Researcher: The target is a tyrosyl-tRNA synthetase from Bacillales, possibly just one domain of it.
Target sequence: MPQVTLSNDTTNIVEVLIETGISPSKRQAREDVNNGAIYINGERQQDVNYALAPEDKIDGEFTIIRRGKKKYFMVNYQ
The starting antibody Fv, numbered sequentially along each chain as shown: VH: QVQLQQPGAELVKPGASVKLSCKASGYNFRFGIMHWVKQRPGHGLEWIGEIFPVIGTINYNEKIQKKATLTADKSSSTAFMQLSSLTSEDSAVYYCAREEMDVDLDVWGAGTTVTVSS VL: DILLTQSPAILSVSPGERVSFSCRASQSVDSDLHWYQQRTNGSPRLLIKYASTLASGIPSRFSGSGSGTDFTLSINSVESEDIANYYCQQGSSDTITFGSGTKLEIK

Folding the sequences together gives this model.
């Protein structure tokens, strides 16, 4: 599973997708969220204003984001 | 080396349940998807479902009657499949197989032969 | 669900011959098609992933081709150890499906 790094200061889901490189552009990231292609720890997220919360960290350490059907990413925090 | 260990055989009575185990080693169990596949004697392969332990997601084959319940124990690196309300149609070899994110099943267990005695 | 049709059910060839296995999908699976070998009393073994990529440790006499709905597994010079059933598998939908299988026999 690809691992990507996220600053603890970045919480908006669209900004997360851009900073991690999971989505290639802000427009694509918004489309991905709106179209239901983004899953956070197995749960679909369709709110482009969603902010990652402490509860989205598994063991307080990382988050699993899925883009589309098969693209899983482990998000590590700095 | 990645290995999946399954017990060789289970003999069960009609109407009973059985819990099959698949013990993983050689990789981080939480981050692999574990699949279960049924093969009746003289038949092909039938996908039962999958579990992704790190996030707890489970997907079942919706085309077939649900007999299986998938679970995983991260502390023992073991996946389980419970089969319920068994009939002779459930006599088969049951494999566990690992996916590393590409939906290709690169490592398989040796399979557990379940025989429903009737 | 995506149906995978393998034909023929049985292939019978002499050692050293080239053999090809066919797998047809009921709708496009792009290149998300994988091939497995299962010898008698053995577990399935991954041969080809994503239509054409040889899996680790698989002899180079095996190859795969195709995309969309029509896929081919080939053995360019069959050996006695290749006696087995061969299955295709798609992963393009939420439900994984396997083909019905083709048995390879050696004359």
């Amino acid at each position: 599973m690809p691992q990507v790094t996220l600053s603890n200061d970045t919480t908006n889901i669209v900004e997360v997708l851009i900073e991690t490189g999971i989505s290639p552009s802000k427009r694509q990231a918004r489309e991905d969220v709106n179209n239901g292609a983004i899953y956070i720890n197995g749960e679909r997220q369709q709110d482009v204003n969603y902010a990652l919360a402490p509860e989205d960290k598994i063991d307080g350490e990382f988050t699993i984001i899925r883009r589309g059907k098969k693209k899983y990413f482990m998000v590590n925090y700095q | 080396q990645v290995q999946l260990q399954q017990p060789g055989a289970e003999l069960v009575k009609p109407g009973a349940s059985v819990k099959l185990s698949c013990k993983a080693s050689g990789y981080n169990f939480r981050f692999g998807i574990m699949h279960w596949v049924k093969q009746r004697p003289g038949h092909g392969l039938e996908w039962i479902g999958e579990i992704f332990p790190v996030i707890g997601t489970i997907n079942y084959n919706e085309k077939i009657q649900k007999k299986a319940t998938l679970t995983a124990d991260k502390s023992s690196s073991t996946a389980f499949m419970q089969l319920s309300s068994l009939t002779s149609e459930d006599s088969a070899v049951y494999y566990c197989a690992r996916e590393e994110m590409d939906v290709d099943l690169d490592v398989w267990g040796a399979g557990t032969t379940v025989t429903v005695s009737s | 669900d995506i149906l995978l049709t393998q034909s023929p059910a049985i292939l019978s060839v002499s050692p050293g011959e080239r053999v090809s296995f066919s797998c047809r999908a009921s709708q496009s699976v792009d290149s998300d098609l994988h091939w497995y070998q299962q010898r008698t009393n053995g577990s399935p073994r991954l041969l080809i992933k994503y239509a054409s990529t040889l899996a680790s440790g698989i002899p180079s006499r095996f190859s795969g081709s195709g995309s969309g709905t029509d896929f081919t597994l080939s053995i360019n010079s069959v050996e006695s150890e290749d006696i087995a059933n061969y299955y295709c598998q798609q992963g393009s939908s939420d439900t994984i499906t396997f083909g019905s299988g083709t048995k390879l026999e050696i004359k």
Every structure and every binding effect we discuss is a computed prediction, not a laboratory measurement. The first step is VH F31->Y, in CDR-H1. What does F31 do in the parent?

Modeller: VH F31 sits among the target's M1, F62 and M74, a greasy cluster. The substitution is predicted to weaken binding severely, so the parent stays. The model can't place the variant reliably, which leaves no new contacts to read. Tyrosine is phenylalanine plus a hydroxyl, and my inference is that this polar group is unwelcome in such oily surroundings.

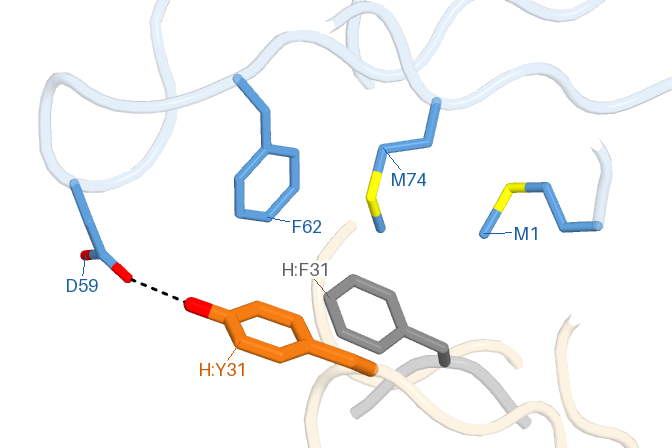
VH F31->Y in close-up, with the old side chain in gray, the new one in orange and target residues M1, D59, F62 and M74 in blue. Throughout, dashed lines are the polar contacts of just the one model drawn; the text counts only contacts that most of the models share.

Researcher: Next come three substitutions together: VH T57->R + VL G91->V + VL S93->F. What are the old residues touching?

Modeller: VH T57, in CDR-H2, only grazes the target's G42. In CDR-L3, VL G91 makes a hydrogen bond from its own backbone to target K70, while VL S93 has a marginal contact with K69. The combination underperforms the parent in silico by a wide margin and is dropped. Again the pose is too uncertain to show what replaces those contacts. The arginine does bring positive charge towards a target surface rich in lysine and arginine, which may hurt, but with three changes at once none can be singled out.

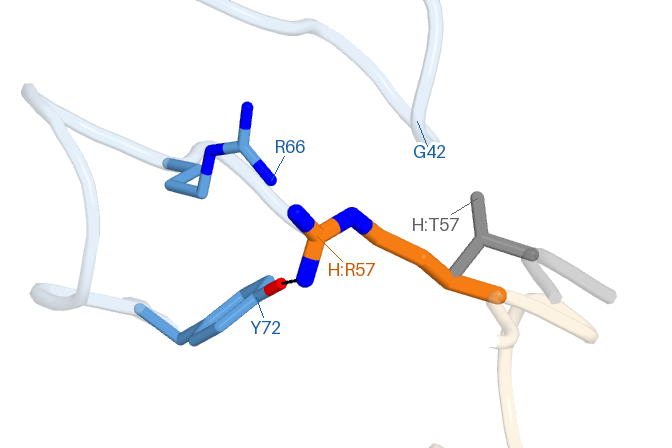
VH T57->R in close-up, with target residues G42, R66 and Y72.

Researcher: Then VL S93->N is tried alone on that same parent. Does S93 have much to lose?

Modeller: Very little, just that marginal contact with target K69. The prediction is essentially neutral, and the parent is kept. In the model, N93 hydrogen-bonds to K69 and lies against it, and VH E99 gains a salt bridge with target K70. Those extra contacts bring no predicted gain. Perhaps polar contacts with exposed lysines are worth little here, since water can satisfy the same groups.

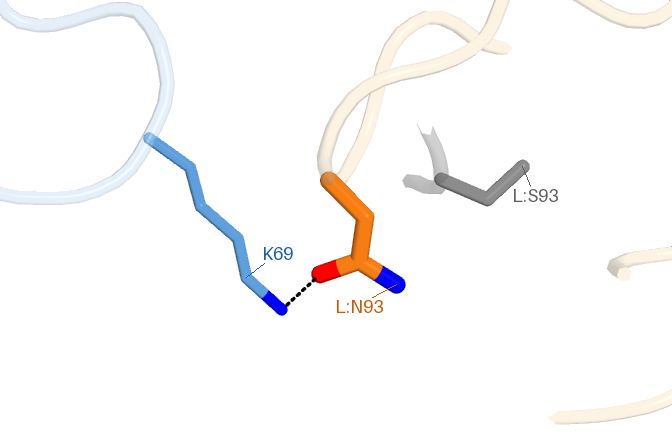
VL S93->N in close-up, with target residue K69.

Researcher: VH I55->L, in CDR-H2, is the next step. What does the isoleucine contact?

Modeller: It rests against the target's N41 and I64. Swapping it for leucine leaves predicted binding about level, so the parent doesn't change. L55 touches the same two target residues. The two side chains are equally greasy and similar in size, which probably explains why the model hardly distinguishes them.

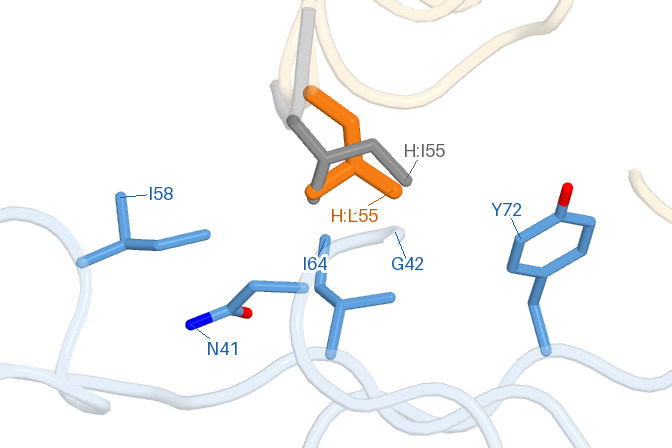
VH I55->L in close-up, with target residues N41, G42, I58, I64 and Y72.

Researcher: Now position 55 changes again, in company: VH I55->G + VL D32->L + VL G91->W. What is at stake?

Modeller: Three contacts: VH I55 against target N41 and I64, a salt bridge from VL D32 in CDR-L1 to target K70, and the backbone hydrogen bond from VL G91 to that same lysine. A large predicted loss follows, and the parent is retained. No trustworthy pose exists for the variant. Glycine removes a greasy side chain and leucine removes a negative charge facing a lysine, so either could plausibly contribute, as could the bulky tryptophan. The step can't divide the blame.

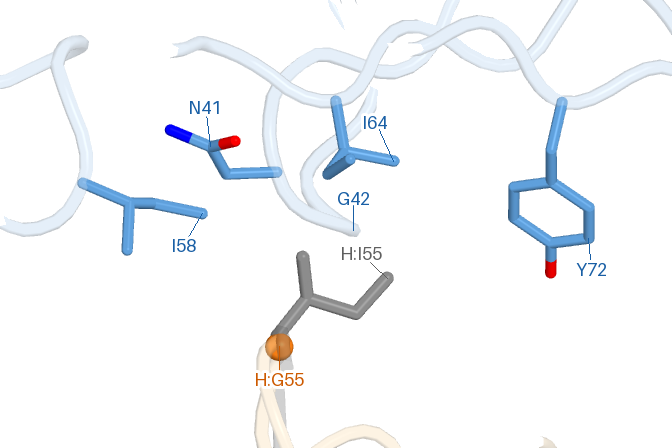
VH I55->G laid onto the earlier design's pose, with target residues N41, G42, I58, I64 and Y72.

Researcher: What about VH F52->L, also in CDR-H2?

Modeller: F52 lies against the target's Y72, one aromatic ring beside another. Leucine at this position is expected to hurt binding badly, and the parent stands. The new interface can't be read with any confidence. Leucine is still greasy but smaller and not aromatic, so the likely reason is the loss of the ring next to Y72.

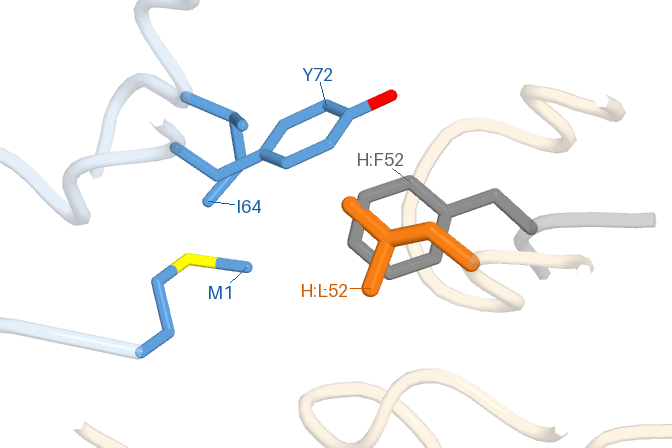
VH F52->L in close-up, with target residues M1, I64 and Y72.

Researcher: Back to CDR-L3 for VL S92->D. Is the serine doing anything?

Modeller: It has only a slight contact with target K69. The substitution neither helps nor hurts to any clear degree in silico, and it isn't carried forward. D92 does form a salt bridge with K69, and neighbouring VL S93 picks up a hydrogen bond to that lysine's backbone. Since VL D94 already pairs with K69 in the parent, a second acid may simply be redundant.

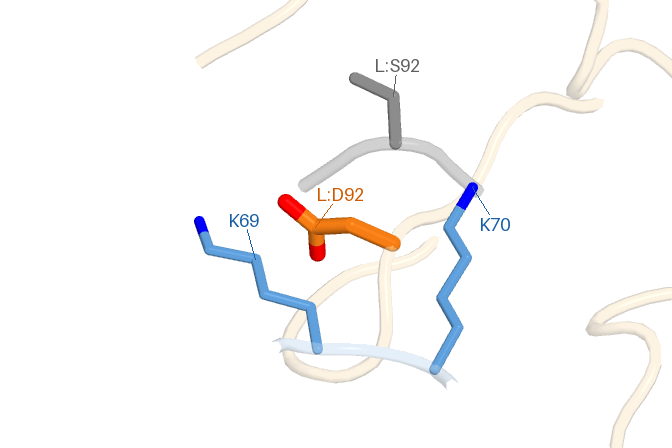
VL S92->D in close-up, with target residues K69 and K70.

Researcher: VH I33->Y puts an aromatic residue into CDR-H1. What is I33 near?

Modeller: The target's Y72, though only at the margin. Tyrosine here sharply weakens predicted binding, so the parent remains. With no dependable pose, the contacts don't explain the result. The added size is one possibility: a small contact doesn't guarantee there is room for a large side chain.

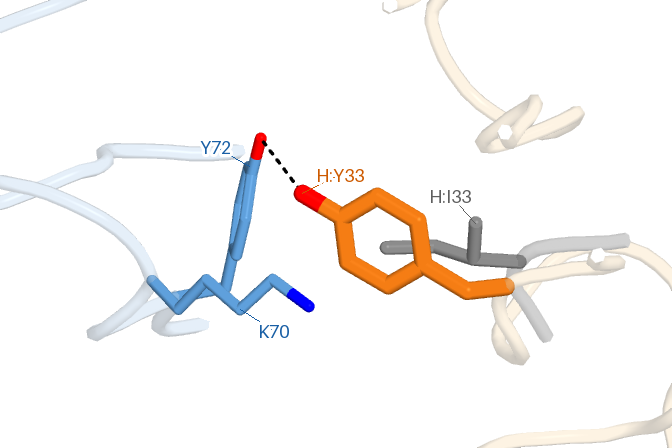
VH I33->Y in close-up, with target residues K70 and Y72.

Researcher: And VL D94->S, which bears on the salt bridge you just mentioned?

Modeller: D94, in CDR-L3, is the parent's acidic partner for target K69. Serine underperforms it in silico, a plain loss though not one of the severe ones, and the parent is kept. The variant's own contacts are unclear. Serine has no charge to offer a lysine, so losing that attraction is the natural inference.

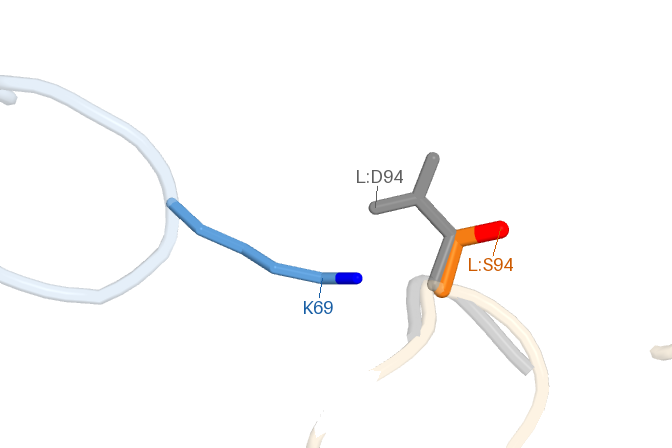
VL D94->S laid onto the earlier design's pose, with target residue K69.

Researcher: The next step combines VH E50->Y + VL G91->I + VL S93->N. What do these three do beforehand?

Modeller: VH E50, in CDR-H2, has no steady contact with the target. VL G91 supplies its backbone hydrogen bond to K70, and VL S93 stays at the edge of K69. Together the substitutions are predicted to strengthen binding, and all three enter the new parent. Y50 now lies against target K70 and Y72, and its side chain hydrogen-bonds to Y72 and to the backbone of K69. I91 keeps the backbone bond to K70, while N93 makes only a slight contact there. Elsewhere, VH N59 gains a hydrogen bond to the backbone of K69, and VH V54 moves from F62 to I58. Y50 brings the most new contacts, and a tyrosine can offer both a ring and a hydroxyl, but the gain belongs to the set because E50->Y is never tested alone.

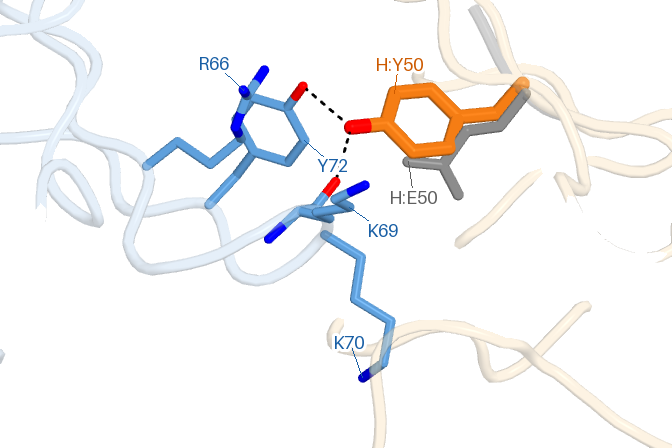
VH E50->Y, with the old binder laid onto the new pose and target residues R66, K69, K70 and Y72.

Researcher: On that new parent, VH R30->W. What is R30's role in CDR-H1?

Modeller: It forms a salt bridge with the target's D59. Even so, tryptophan outperforms it in silico, a clear gain, and W30 joins the parent. The contacts don't account for this: W30 has no steady contact of its own, and the salt bridge is gone. In CDR-H3, VH D102 now touches target K71 while V103 moves off K70, a modest exchange. I would leave the cause open.

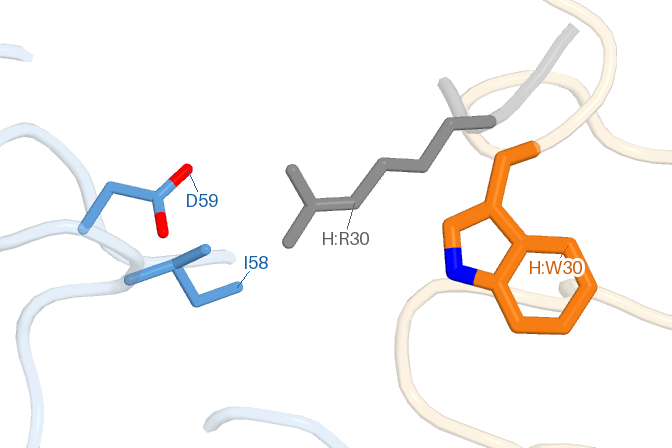
VH R30->W in close-up, with target residues I58 and D59.

Researcher: Position 94 returns with VL D94->W. What is the aspartate doing in the current parent?

Modeller: It lies along target K69, and its side chain hydrogen-bonds to that residue's backbone. The tryptophan is a predicted loss of moderate size, so D94 stays. W94 makes only a glancing contact with K69. VH I55 gains contact with Y72 and VH V103 with K70, yet these don't compensate. Serine and tryptophan differ greatly in size but both lack the acid's charge, so the charge beside K69 is the likeliest thing being missed.

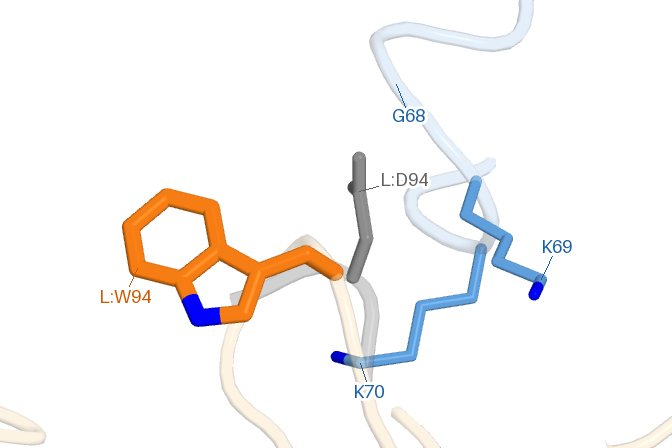
VL D94->W in close-up, with target residues G68, K69 and K70.

Researcher: VH F31->L revisits the first position we discussed. What does F31 touch now?

Modeller: Chiefly the target's F62. Leucine is expected to help, and the substitution is carried forward. L31 keeps the contact with F62, while VH I55 gains one with Y72 and VH D102 gives up K71. Leucine stays fully greasy, unlike the tyrosine tried earlier, which fits its being accepted. Why it should beat phenylalanine is less obvious from the contacts.

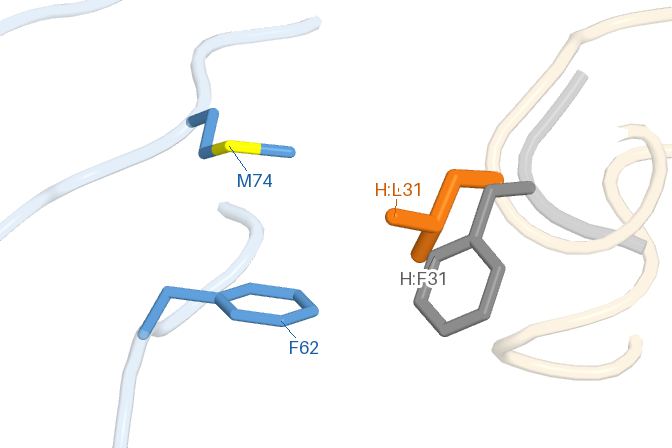
VH F31->L in close-up, with target residues F62 and M74.

Researcher: Three heavy-chain substitutions follow: VH L31->I + VH Y50->D + VH F52->Y. What are they replacing?

Modeller: L31 covers target F62. Y50 contacts K70 and Y72 and hydrogen-bonds to Y72 and the K69 backbone. F52 now spans M1, I64 and Y72. The trio is predicted to weaken binding drastically, and the parent is unchanged. Y52 keeps all of F52's contacts, and D50 makes a salt bridge with K70, but I31 has only slight contact with the target. The hydrogen bonds from VH N59 and VL I91 disappear, as does a salt bridge from VH E62 to K69. One inference is that a single charge pair can't replace the tyrosine's ring and hydrogen bonds, though the three effects aren't separated.

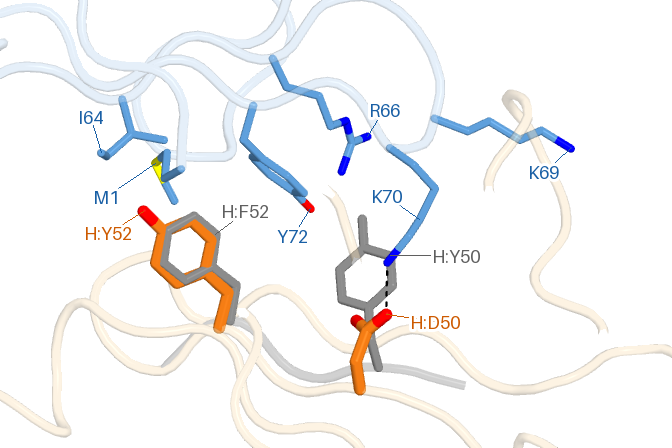
VH Y50->D and VH F52->Y in close-up, with target residues M1, I64, R66, K69, K70 and Y72.

Researcher: And VH V103->N, in CDR-H3?

Modeller: V103 makes only a faint contact with target K70. Asparagine is predicted to weaken binding, a plain loss, and V103 is kept. N103 actually gains a hydrogen bond to K70 and lies against it. Meanwhile, Y50 and N59 lose their hydrogen bonds to the K69 backbone, and E62 loses its salt bridge with K69. The local gain seems to be outweighed by those losses.

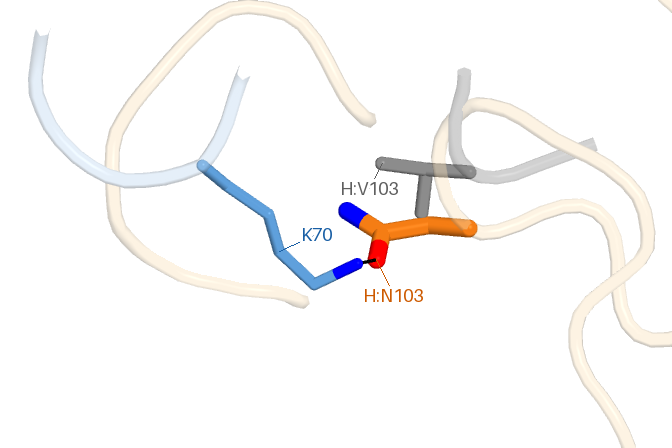
VH V103->N in close-up, with target residue K70.

Researcher: So which design stands at the end?

Modeller: The parent that came out of VH F31->L. Relative to the start it carries VH R30->W, F31->L and E50->Y, with VL G91->I and S93->N, and its predicted improvement over the start is large.
Final design: VH: QVQLQQPGAELVKPGASVKLSCKASGYNFWLGIMHWVKQRPGHGLEWIGYIFPVIGTINYNEKIQKKATLTADKSSSTAFMQLSSLTSEDSAVYYCAREEMDVDLDVWGAGTTVTVSS VL: DILLTQSPAILSVSPGERVSFSCRASQSVDSDLHWYQQRTNGSPRLLIKYASTLASGIPSRFSGSGSGTDFTLSINSVESEDIANYYCQQISNDTITFGSGTKLEIK

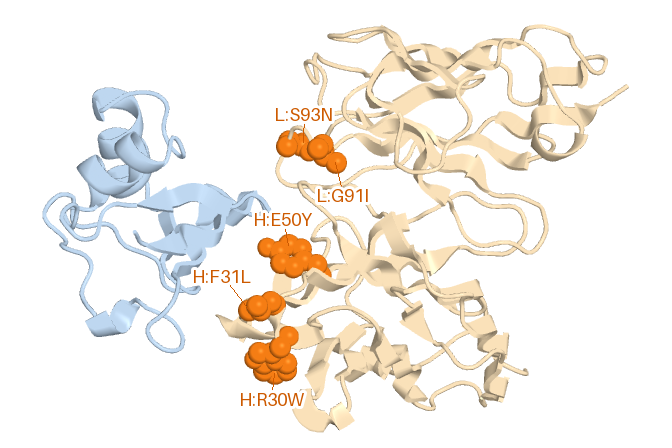
The whole final complex, with the target in pale blue, the binder in pale orange and the side chains that differ from the start as orange spheres.

Researcher: What does this target want from a binder?

Modeller: The predictions favor a greasy, partly aromatic heavy-chain centre with acids around the target's lysines. VH 31 wants a purely greasy side chain by F62: leucine does best, and tyrosine fares badly. VH 52 favors phenylalanine near M1, I64 and Y72; leucine is poor, and tyrosine is unresolved because it was only tried in company. VH 55 accepts isoleucine or leucine equally, and VH 33 should stay isoleucine rather than tyrosine.

At VH 50, tyrosine looks valuable for reaching K69, K70 and Y72, although both its arrival and its replacement by aspartate came with other changes. VL 94 should remain aspartate beside K69, since neither serine nor tryptophan matches it. VL 91 bonds to K70 through its backbone, so isoleucine is tolerated there, while valine and tryptophan appear only in failed combinations.

The predictions also caution against counting contacts. New polar contacts to the lysines at VL 92 and VL 93 bring no clear benefit alone, and the one at VH 103 accompanies a loss. Tryptophan at VH 30 helps without a visible reason, so it is a result to keep, not a rule to generalise.